The starting design is an antibody Fv that lies across a set of strands and the neighbouring helices of its target, a DUF3887 domain-containing protein. All structures and binding effects described here are computed, not measured.

Target sequence: MSRQAAFQRFGKPIDPRTGELMNTTPLSDGAELARSVIDDLVAGRWQLVSARFDPTMRKNLSDDALAAAWAQIAATSGAFESHGDPVVTRAADVTITNTPLSMEAGDYTARIAFRDDRTIAGLHILTEPTP

Starting design: VH: EVQLVQSGAEVKKPGSSVKVSCKASGGSFSNVPISWVRQAPGQGLEWMGVIFPYFGFPDYAQKFQGRVTITADESTSTAYMELSSLRSEDTAVYYCARRDDDDFLSGGAYWGQGTLVTVSS VL: NFMLTQPHSVSESPGKTVTISCTRSSGFGVVLIPQWYQQRPGSAPTTVIYRGDERQSGVPDRFSGSIDSSSNSASLTISGLKTEDEADYYCQSDEDLSYRVVFGGGTKLTVL

This is the structural model for those sequences.
């Protein structure tokens, strides 16, 4: 087996025990998935957001809790204005997306993790640092 | 296995600053939040702030806003916490804590061994 | 923007069961996704329960966590108490959808 075949397939490492390619590529539609979740979240469509949760997320984040968390953000920073383009990366077995959110009086980052089956494995709204 | 190794104990004078390091090994560094927590003698745990190393977004507890700076160096997998304008009540053990790679909602934390900072005249 | 309230201390005899409560104060948000930490004197904290009810690797199954969303509370239950369980126990929750952390005040468990 050539060294080029072992590494390449460009950034796709080989499992040294099995010799099989490991999936290190983020979901090709990760940005679209992130935009869709954010659109539902800012529109208050909690059930559409939670319908995409994996089992762990569903156990730990109810629709009521999601609505309350968003309401707190809006109370602190005002109405949603816009979001930027998602930055998409691969981490372990998930696709991580980080998307800037602009509110009237604050900036946030929406961090959404997607499993390969496109379910949501994590959902966080992070504050940006202020001087 | 995830491990966090902190810098050694320090003795500081009031009004000075301290910078504690936390070197992470095992697991991803960039996409996992690292928190800083302190514990004064005989007291409970007190959250100071958090950073995401890849995006460089520190978030601070209101009590420490203006005195604390949390940073990360991805090339060395090391997070830093700097506390300025030290007072005697800042005498505490300072901990870093890191979540699991696959814990994107609320996960287990791995704790550093702690760094004792003593502020005395 | 909330507090987590724990009893200051609890005590119970070896072999018995103790439950330590952690209650979120009023405010926005109804999700309590606790972690529980054990801290023995002179030691760093260690995680015993995360995601509300999952045990950290190496933690005996006599430790369990539960969540009661209707009362905004969580509980750590330790059955078959042993003298080595004597420690301070802290609950922790993230503030809503952020990684901002709130700790409970801690509970000193005494095993008599």
């Amino acid at each position: 087996m050539s060294r080029q075949a072992a590494f390449q397939r460009f950034g796709k490492p080989i499992d040294p025990r099995t010799g099989e390619l490991m999936n290190t590529t983020p979901l090709s539609d990760g940005a679209e998935l992130a935009r869709s979740v954010i659109d539902d979240l800012v529109a208050g469509r909690w059930q559409l957001v939670s319908a995409r949760f994996d089992p762990t997320m569903r156990k730990n984040l109810s629709d009521d809790a999601l609505a309350a968390a968003w309401a707190q953000i809006a109370a602190t920073s005002g109405a949603f204005e816009s979001h930027g383009d998602p930055v998409v990366t691969r981490a372990a077995d998930v696709t991580i997306t980080n998307t800037p959110l602009s509110m009237e009086a604050g900036d946030y980052t929406a961090r959404i993790a997607f499993r390969d089956d496109r379910t949501i494995a994590g959902l966080h709204i992070l504050t940006e640092p202020t001087p | 296995e995830v491990q966090l190794v902190q810098s050694g104990a320090e003795v500081k004078k009031p009004g000075s600053s301290v910078k504690v390091s936390c070197k992470a090994s095992g697991g991803s560094f960039s996409n996992v939040p690292i928190s800083w927590v302190r514990q004064a003698p005989g007291q409970g745990l007190e959250w100071m702030g958090v950073i995401f190393p890849y995006f460089g977004f520190p978030d601070y507890a209101q009590k420490f806003q203006g005195r604390v700076t949390i940073t990360a160096d991805e090339s060395t997998s090391t997070a830093y916490m700097e506390l300025s304008s030290l007072r005697s009540e800042d005498t505490a053990v300072y901990y870093c804590a890191r979540r699991d790679d696959d814990d994107f909602l609320s996960g287990g934390a791995y704790w550093g061994q702690g760094t004792l900072v003593t502020v005395s005249s | 923007n909330f507090m987590l309230t724990q009893p200051h201390s609890v005590s119970e005899s070896p072999g018995k069961t103790v439950t330590i409560s952690c209650t979120r104060s009023s405010g926005f948000g109804v999700v309590l996704i606790p972690q529980w930490y054990q801290q023995r004197p002179g030691s760093a904290p260690t995680t015993v329960i995360y995601r509300g009810d999952e045990r950290q690797s190496g933690v005996p199954d006599r430790f369990s966590g539960s969540i009661d969303s209707s009362s905004n509370s969580a509980s750590l239950t330790i059955s078959g108490l042993k003298t080595e369980d004597e420690a301070d126990y802290y609950c922790q929750s993230d503030e809503d959808l952020s990684y901002r952390v709130v700790f409970g005040g801690g509970t000193k468990l005494t095993v008599l």

Numbering runs sequentially along each chain, not by an antibody scheme. The heavy chain mainly faces the strands: heavy N31 and F52 meet target R111, and heavy F55 rests on target N98. On the helical side, light D53 and E54 form salt bridges with target K59. Light L97 spans both regions, nestling against target L61 and A69 while its backbone hydrogen-bonds to that of target I125. Each design is compared with the baseline, the best design so far.

## Design 1

Q: What does heavy F104N with light V31M do?

A: Predicted binding is essentially unchanged, and the start remains the baseline. Heavy F104 only grazes target R111 and A121 through H124, and asparagine similarly skims target I96 and R111. Either residue at light 31 just brushes target N60. In this pose, there seems to be little to lose at these positions.

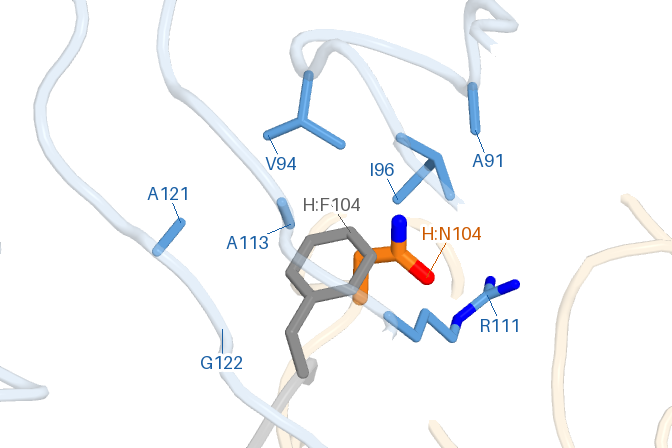
Heavy F104N near target I96, R111 and A121, with the old side chain gray, the new one orange and target residues blue. Only one of the repeated predictions is pictured each time, with dashes for its possible hydrogen bonds; only those that persist from model to model count as bonds in the text.

## Design 2

Q: How does heavy G108L fare?

A: Predicted binding is improved, and this becomes the baseline. Neither glycine nor leucine at this CDR-H3 position keeps contact with the target, but heavy N31 gains a hydrogen bond to target T89. The effect may be indirect, perhaps because leucine restricts the loop more than glycine does.

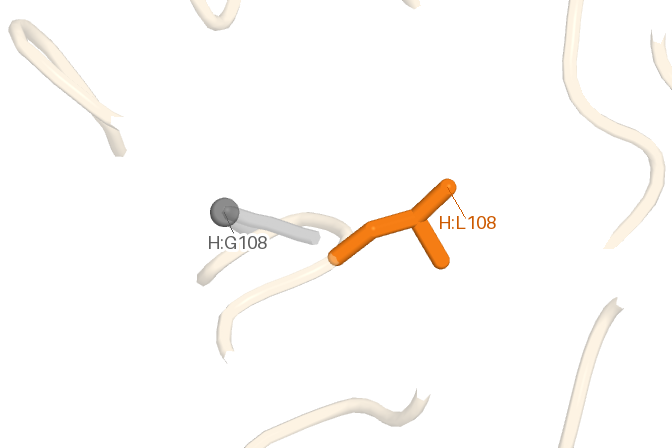
Heavy G108L, with no target residue near enough to draw.

## Design 3

Q: What follows from light G52K?

A: Predicted binding is sharply reduced, so the baseline stays. The CDR-L2 glycine has no lasting target contact, and the variant cannot be placed reliably, so contacts offer no explanation. A long, positive side chain might crowd the loop or repel nearby target K59.

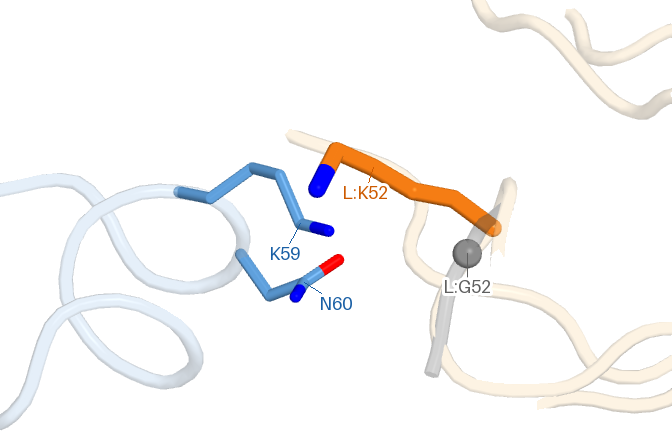
Light G52K laid onto the earlier pose, beside target K59 and N60.

## Design 4

Q: What is the effect of heavy F55Q/F104L?

A: The pair greatly reduces predicted binding and is dropped. In the current baseline, heavy F55 lies against target N98, and heavy F104 against target I96 and A113. The variant has no dependable pose. Losing aromatic packing on the strands is a plausible cause, but the replacements cannot be judged separately.

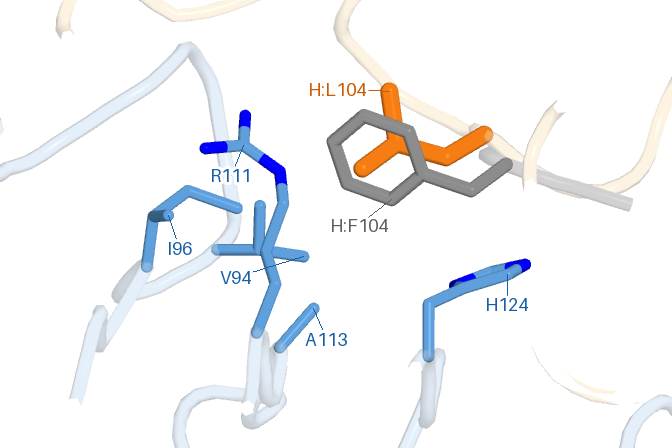
Heavy F104L with target V94, I96, A113 and H124.

## Design 5

Q: How does heavy V32Y/F52I compare with the baseline?

A: Predicted binding is greatly improved, and both replacements are carried forward. Heavy V32 grazes target R111, whereas tyrosine grazes target A92. At heavy 52, phenylalanine's contact with target L126 gives way to isoleucine's with target R111, while heavy N31 loses its hydrogen bond to target T89. Isoleucine may suit the nonpolar stem of the arginine, but the contacts hardly explain so large a gain, and neither replacement can take sole credit.

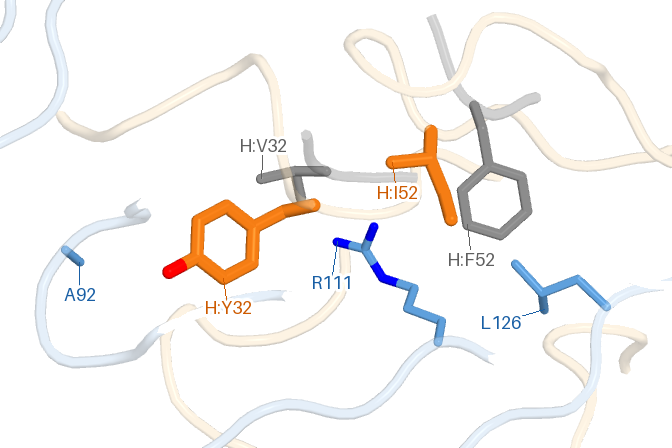
Heavy V32Y/F52I with target A92, R111 and L126.

## Design 6

Q: What happens with heavy S28G?

A: It improves predicted binding and joins the baseline. This CDR-H1 position has no persistent target contact before or after. Elsewhere, heavy N31 regains its hydrogen bond to target T89, and heavy L105 leaves target N60. Glycine permits backbone angles that serine disfavors, which may help the loop position heavy N31.

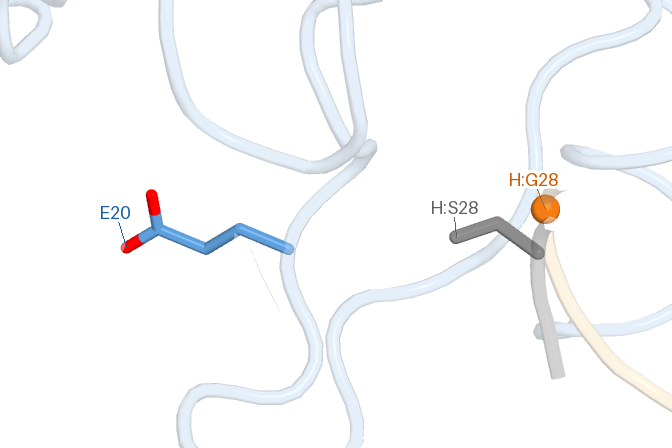
Heavy S28G with target E20.

## Design 7

Q: What comes of heavy P58F with light I33N?

A: Predicted binding is much reduced, and neither is kept. Heavy F58 settles against target P129, which proline only skims, but light N33 loses most of isoleucine's contact with target N60. The pose moves, parting heavy Y54 from target V87 and heavy F57 from target P129. Loss of proline's rigidity, isoleucine's packing or both could be responsible.

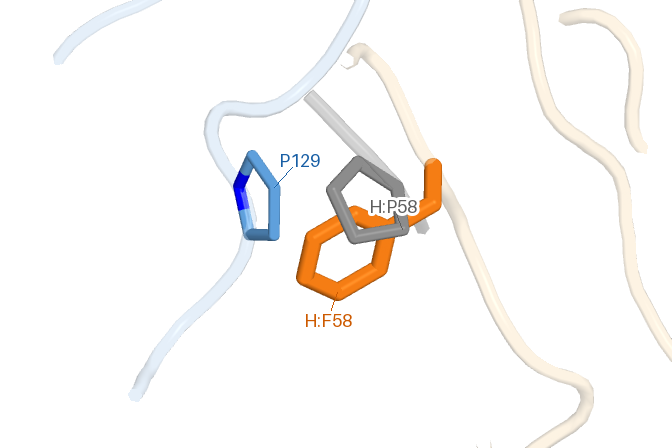
Heavy P58F beside target P129.

## Design 8

Q: How does heavy F57T with light L97F perform?

A: There is a large reduction in predicted binding, so the baseline holds. Threonine at heavy 57 still meets target P129. Light F97 retains leucine's contacts and adds target L66, but the binder shifts and light E54 loses its salt bridge to target K59. The ring may be too bulky for this site, although this pair cannot isolate its effect.

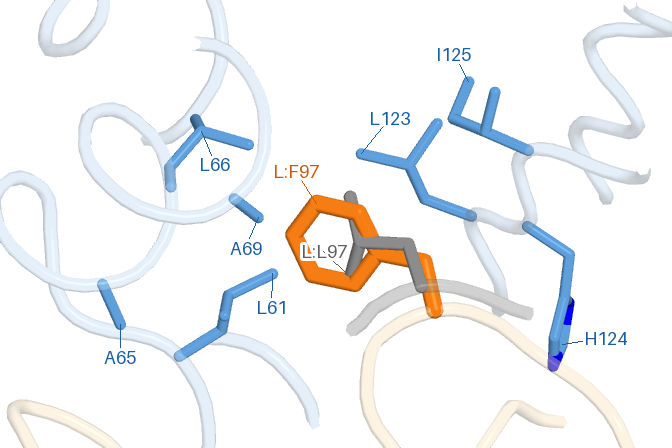
Light L97F among target L61, L66, A69 and I125.

## Design 9

Q: What does heavy F104L with light L97T do?

A: Predicted binding is strongly reduced, and the pair is set aside. In this baseline, heavy F104 rests on target M57, N60 and L61, while light L97 fits against target L61, A69, H124 and I125. No trustworthy pose emerges for the variant. Both side chains shrink and threonine adds polarity, which may leave this largely nonpolar surface poorly covered.

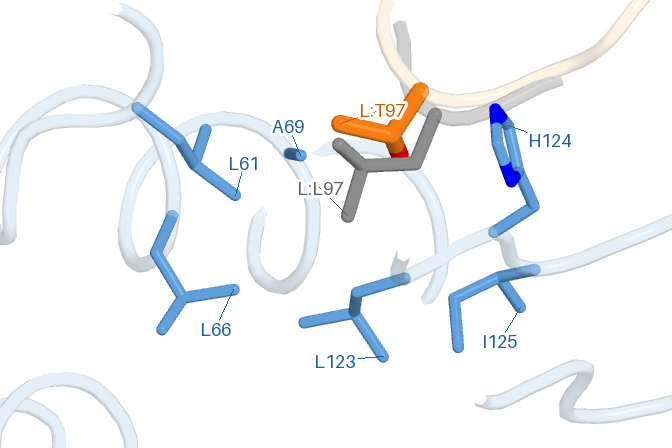
Light L97T laid onto the earlier pose, with target L61, A69, H124 and I125.

## Design 10

Q: What is the result of light L97I alone?

A: Predicted binding is greatly reduced, so leucine stays. Isoleucine keeps target L61, A69 and the backbone bond to target I125, but loses target H124. Heavy D102 gains a salt bridge to target R111. These modest changes do not fully explain the drop. Since the two side chains are the same size, branching next to the backbone may be what fits poorly.

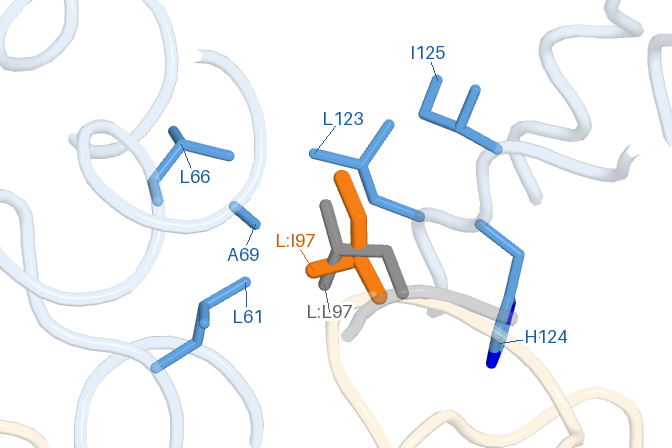
Light L97I with target L61, A69, H124 and I125.

## Design 11

Q: How does heavy F104Y with light I33V fare?

A: Predicted binding is reduced, and the baseline is retained. Heavy Y104 leaves target M57, N60 and L61 for target I96 and A113, with a hydrogen bond from its backbone to target H124. Light V33 still meets target N60, but heavy Y54 loses target V87. The added hydroxyl may favor a different loop placement, though the smaller valine could also contribute.

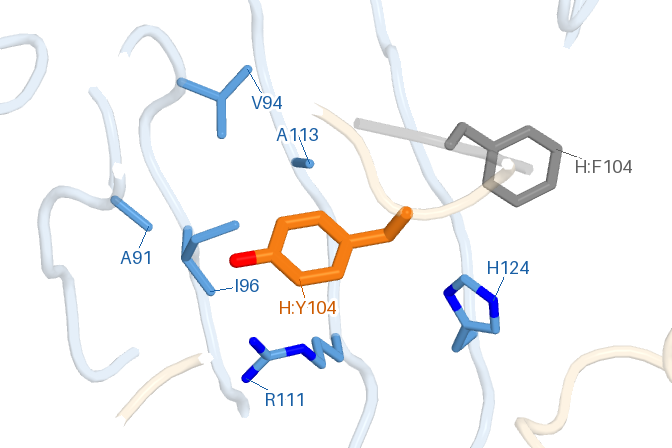
Heavy F104Y near target I96, A113 and H124, with the old binder laid onto the new pose.

## Design 12

Q: What follows from light S98L?

A: This replacement sharply reduces predicted binding and is dropped. Serine lightly touches target H124, I125 and L126, and leucine only brushes the first two. The binder moves, taking heavy Y54 off target V87 and T89 and heavy F104 off target L61. Extra bulk beside light L97 may disturb how the whole Fv sits.

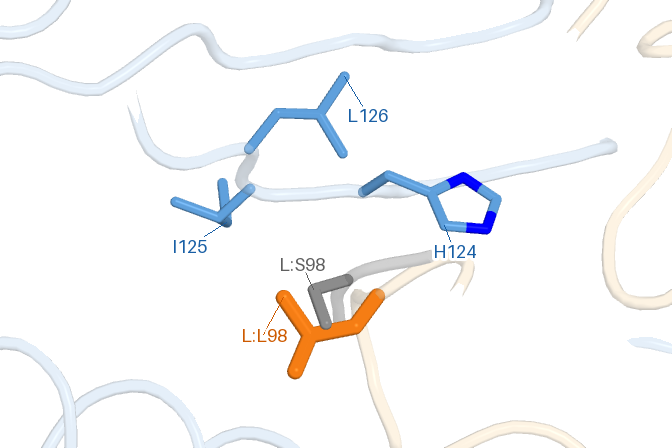
Light S98L beside target H124, I125 and L126.

## Design 13

Q: What happens with heavy N31H and light V30N?

A: Predicted binding is reduced, and neither is carried forward. Heavy N31 hydrogen-bonds to target T89 and the backbone of target R90. Histidine lacks those bonds and instead lies against target T89, A91 and I96, keeping its own backbone bond to target R111. Light N30 skims target A65 and A68, where valine has no steady contact in this baseline. The lost hydrogen bonds are a possible cause.

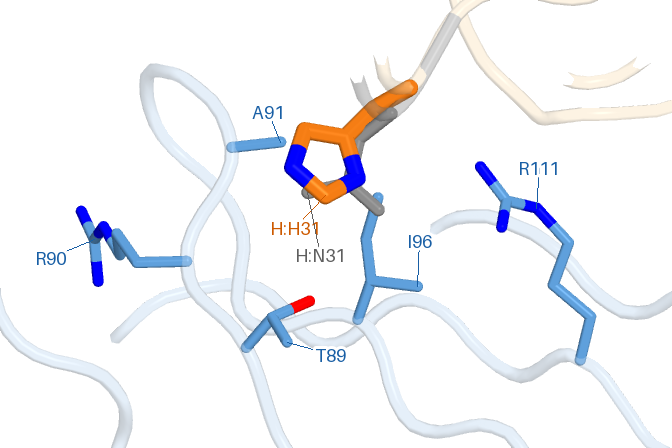
Heavy N31H with target T89, R90, A91, I96 and R111.

## Design 14

Q: What does light L97F do by itself?

A: Predicted binding is greatly reduced, leaving the baseline in place. The ring reaches target L66, I73 and L123 and preserves the backbone bond to target I125, but gives up target L61. The pose shifts, separating heavy Y54 from target V87 and T89 and light R51 from target N60. Accommodating the ring seems to cost contacts elsewhere, consistent with design 8.

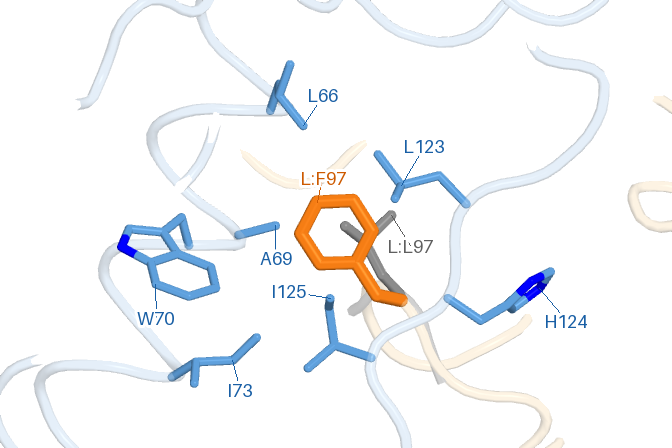
Light L97F among target L66, A69, I73, L123 and I125.

## Design 15

Q: How does heavy N31E compare with the baseline?

A: It reduces predicted binding, so asparagine stays. Glutamate keeps the hydrogen bond to target T89 and adds a salt bridge to target R111, but loses the bond to the backbone of target R90. The binder shifts, and heavy Y54 leaves target V87 and T89. Asparagine's short amide, able both to donate and to accept hydrogen bonds, may suit this strand better than a longer carboxylate.

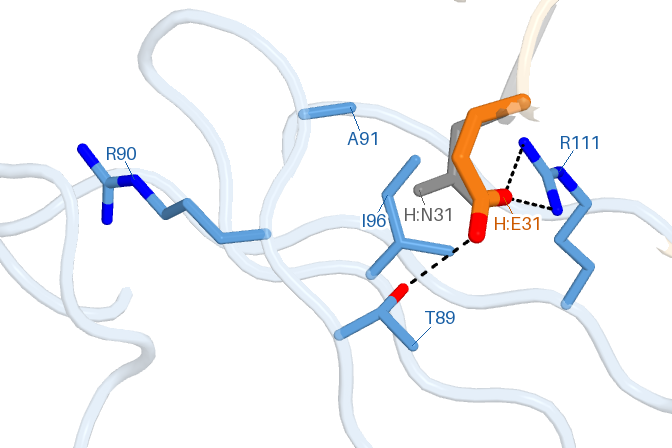
Heavy N31E with target T89, R90, A91 and R111.

## Design 16

Q: What is the effect of heavy N31H/F104D?

A: Predicted binding is strongly reduced, and the pair is not kept. Histidine again lacks the hydrogen bonds to target T89 and R90. Heavy D104 abandons target M57, N60 and L61 for target G122 and H124, hydrogen-bonding to the latter. A charged group probably suits the methionine and leucine patch poorly, but its share of the loss is not isolated.

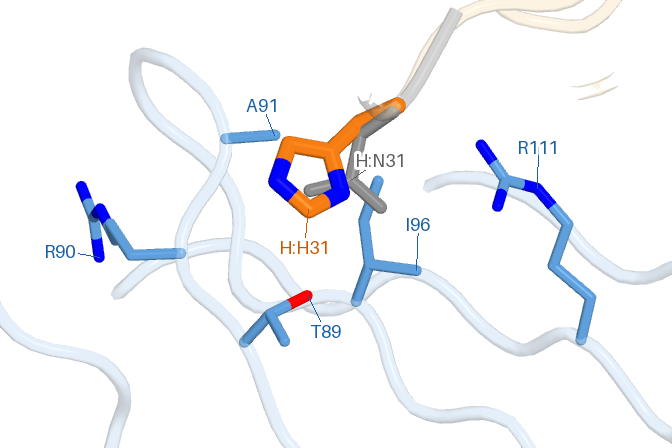
Heavy N31H near target T89, R90, A91 and R111.

## What the target wants

The best design overall is design 6, carrying heavy S28G/V32Y/F52I/G108L. Its predicted binding is greatly improved over the start, and its interface is modelled with confidence.

Final design: VH: EVQLVQSGAEVKKPGSSVKVSCKASGGGFSNYPISWVRQAPGQGLEWMGVIIPYFGFPDYAQKFQGRVTITADESTSTAYMELSSLRSEDTAVYYCARRDDDDFLSGLAYWGQGTLVTVSS VL: NFMLTQPHSVSESPGKTVTISCTRSSGFGVVLIPQWYQQRPGSAPTTVIYRGDERQSGVPDRFSGSIDSSSNSASLTISGLKTEDEADYYCQSDEDLSYRVVFGGGTKLTVL

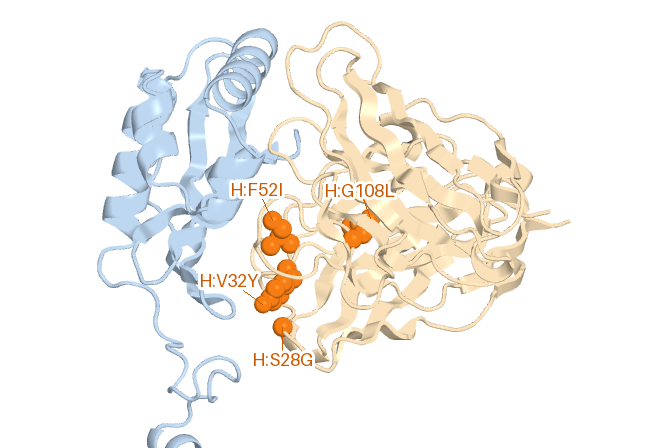
The final complex, with the target pale blue, the binder pale orange and side chains that differ from the start as orange spheres.

Along the strands, the predictions favor a short amide at heavy 31, bonding to target T89 and R90. Aromatic heavy Y54 covers target V87 and T89, heavy F55 meets target N98, and light Y99 hydrogen-bonds to target R111 and H124. They also favor heavy Y32 with I52 as a pair and, away from direct contact, glycine at heavy 28 and leucine at heavy 108.

Between strands and helices, the clearest preference is for leucine at light 97, against target L61, A69, H124 and I125. Phenylalanine at heavy 104 covers target M57, N60 and L61, though the evidence is weaker: it is never replaced alone, and an early design with asparagine there is about as good as the start. Acidic light D53 and E54 pair with target K59, and heavy D103 with target R115, but these are not tested by replacement.

The predictions argue against isoleucine or phenylalanine at light 97, leucine at light 98, lysine at light 52 and glutamate at heavy 31. They also caution against adding a local contact at the price of shifting the rest of the interface.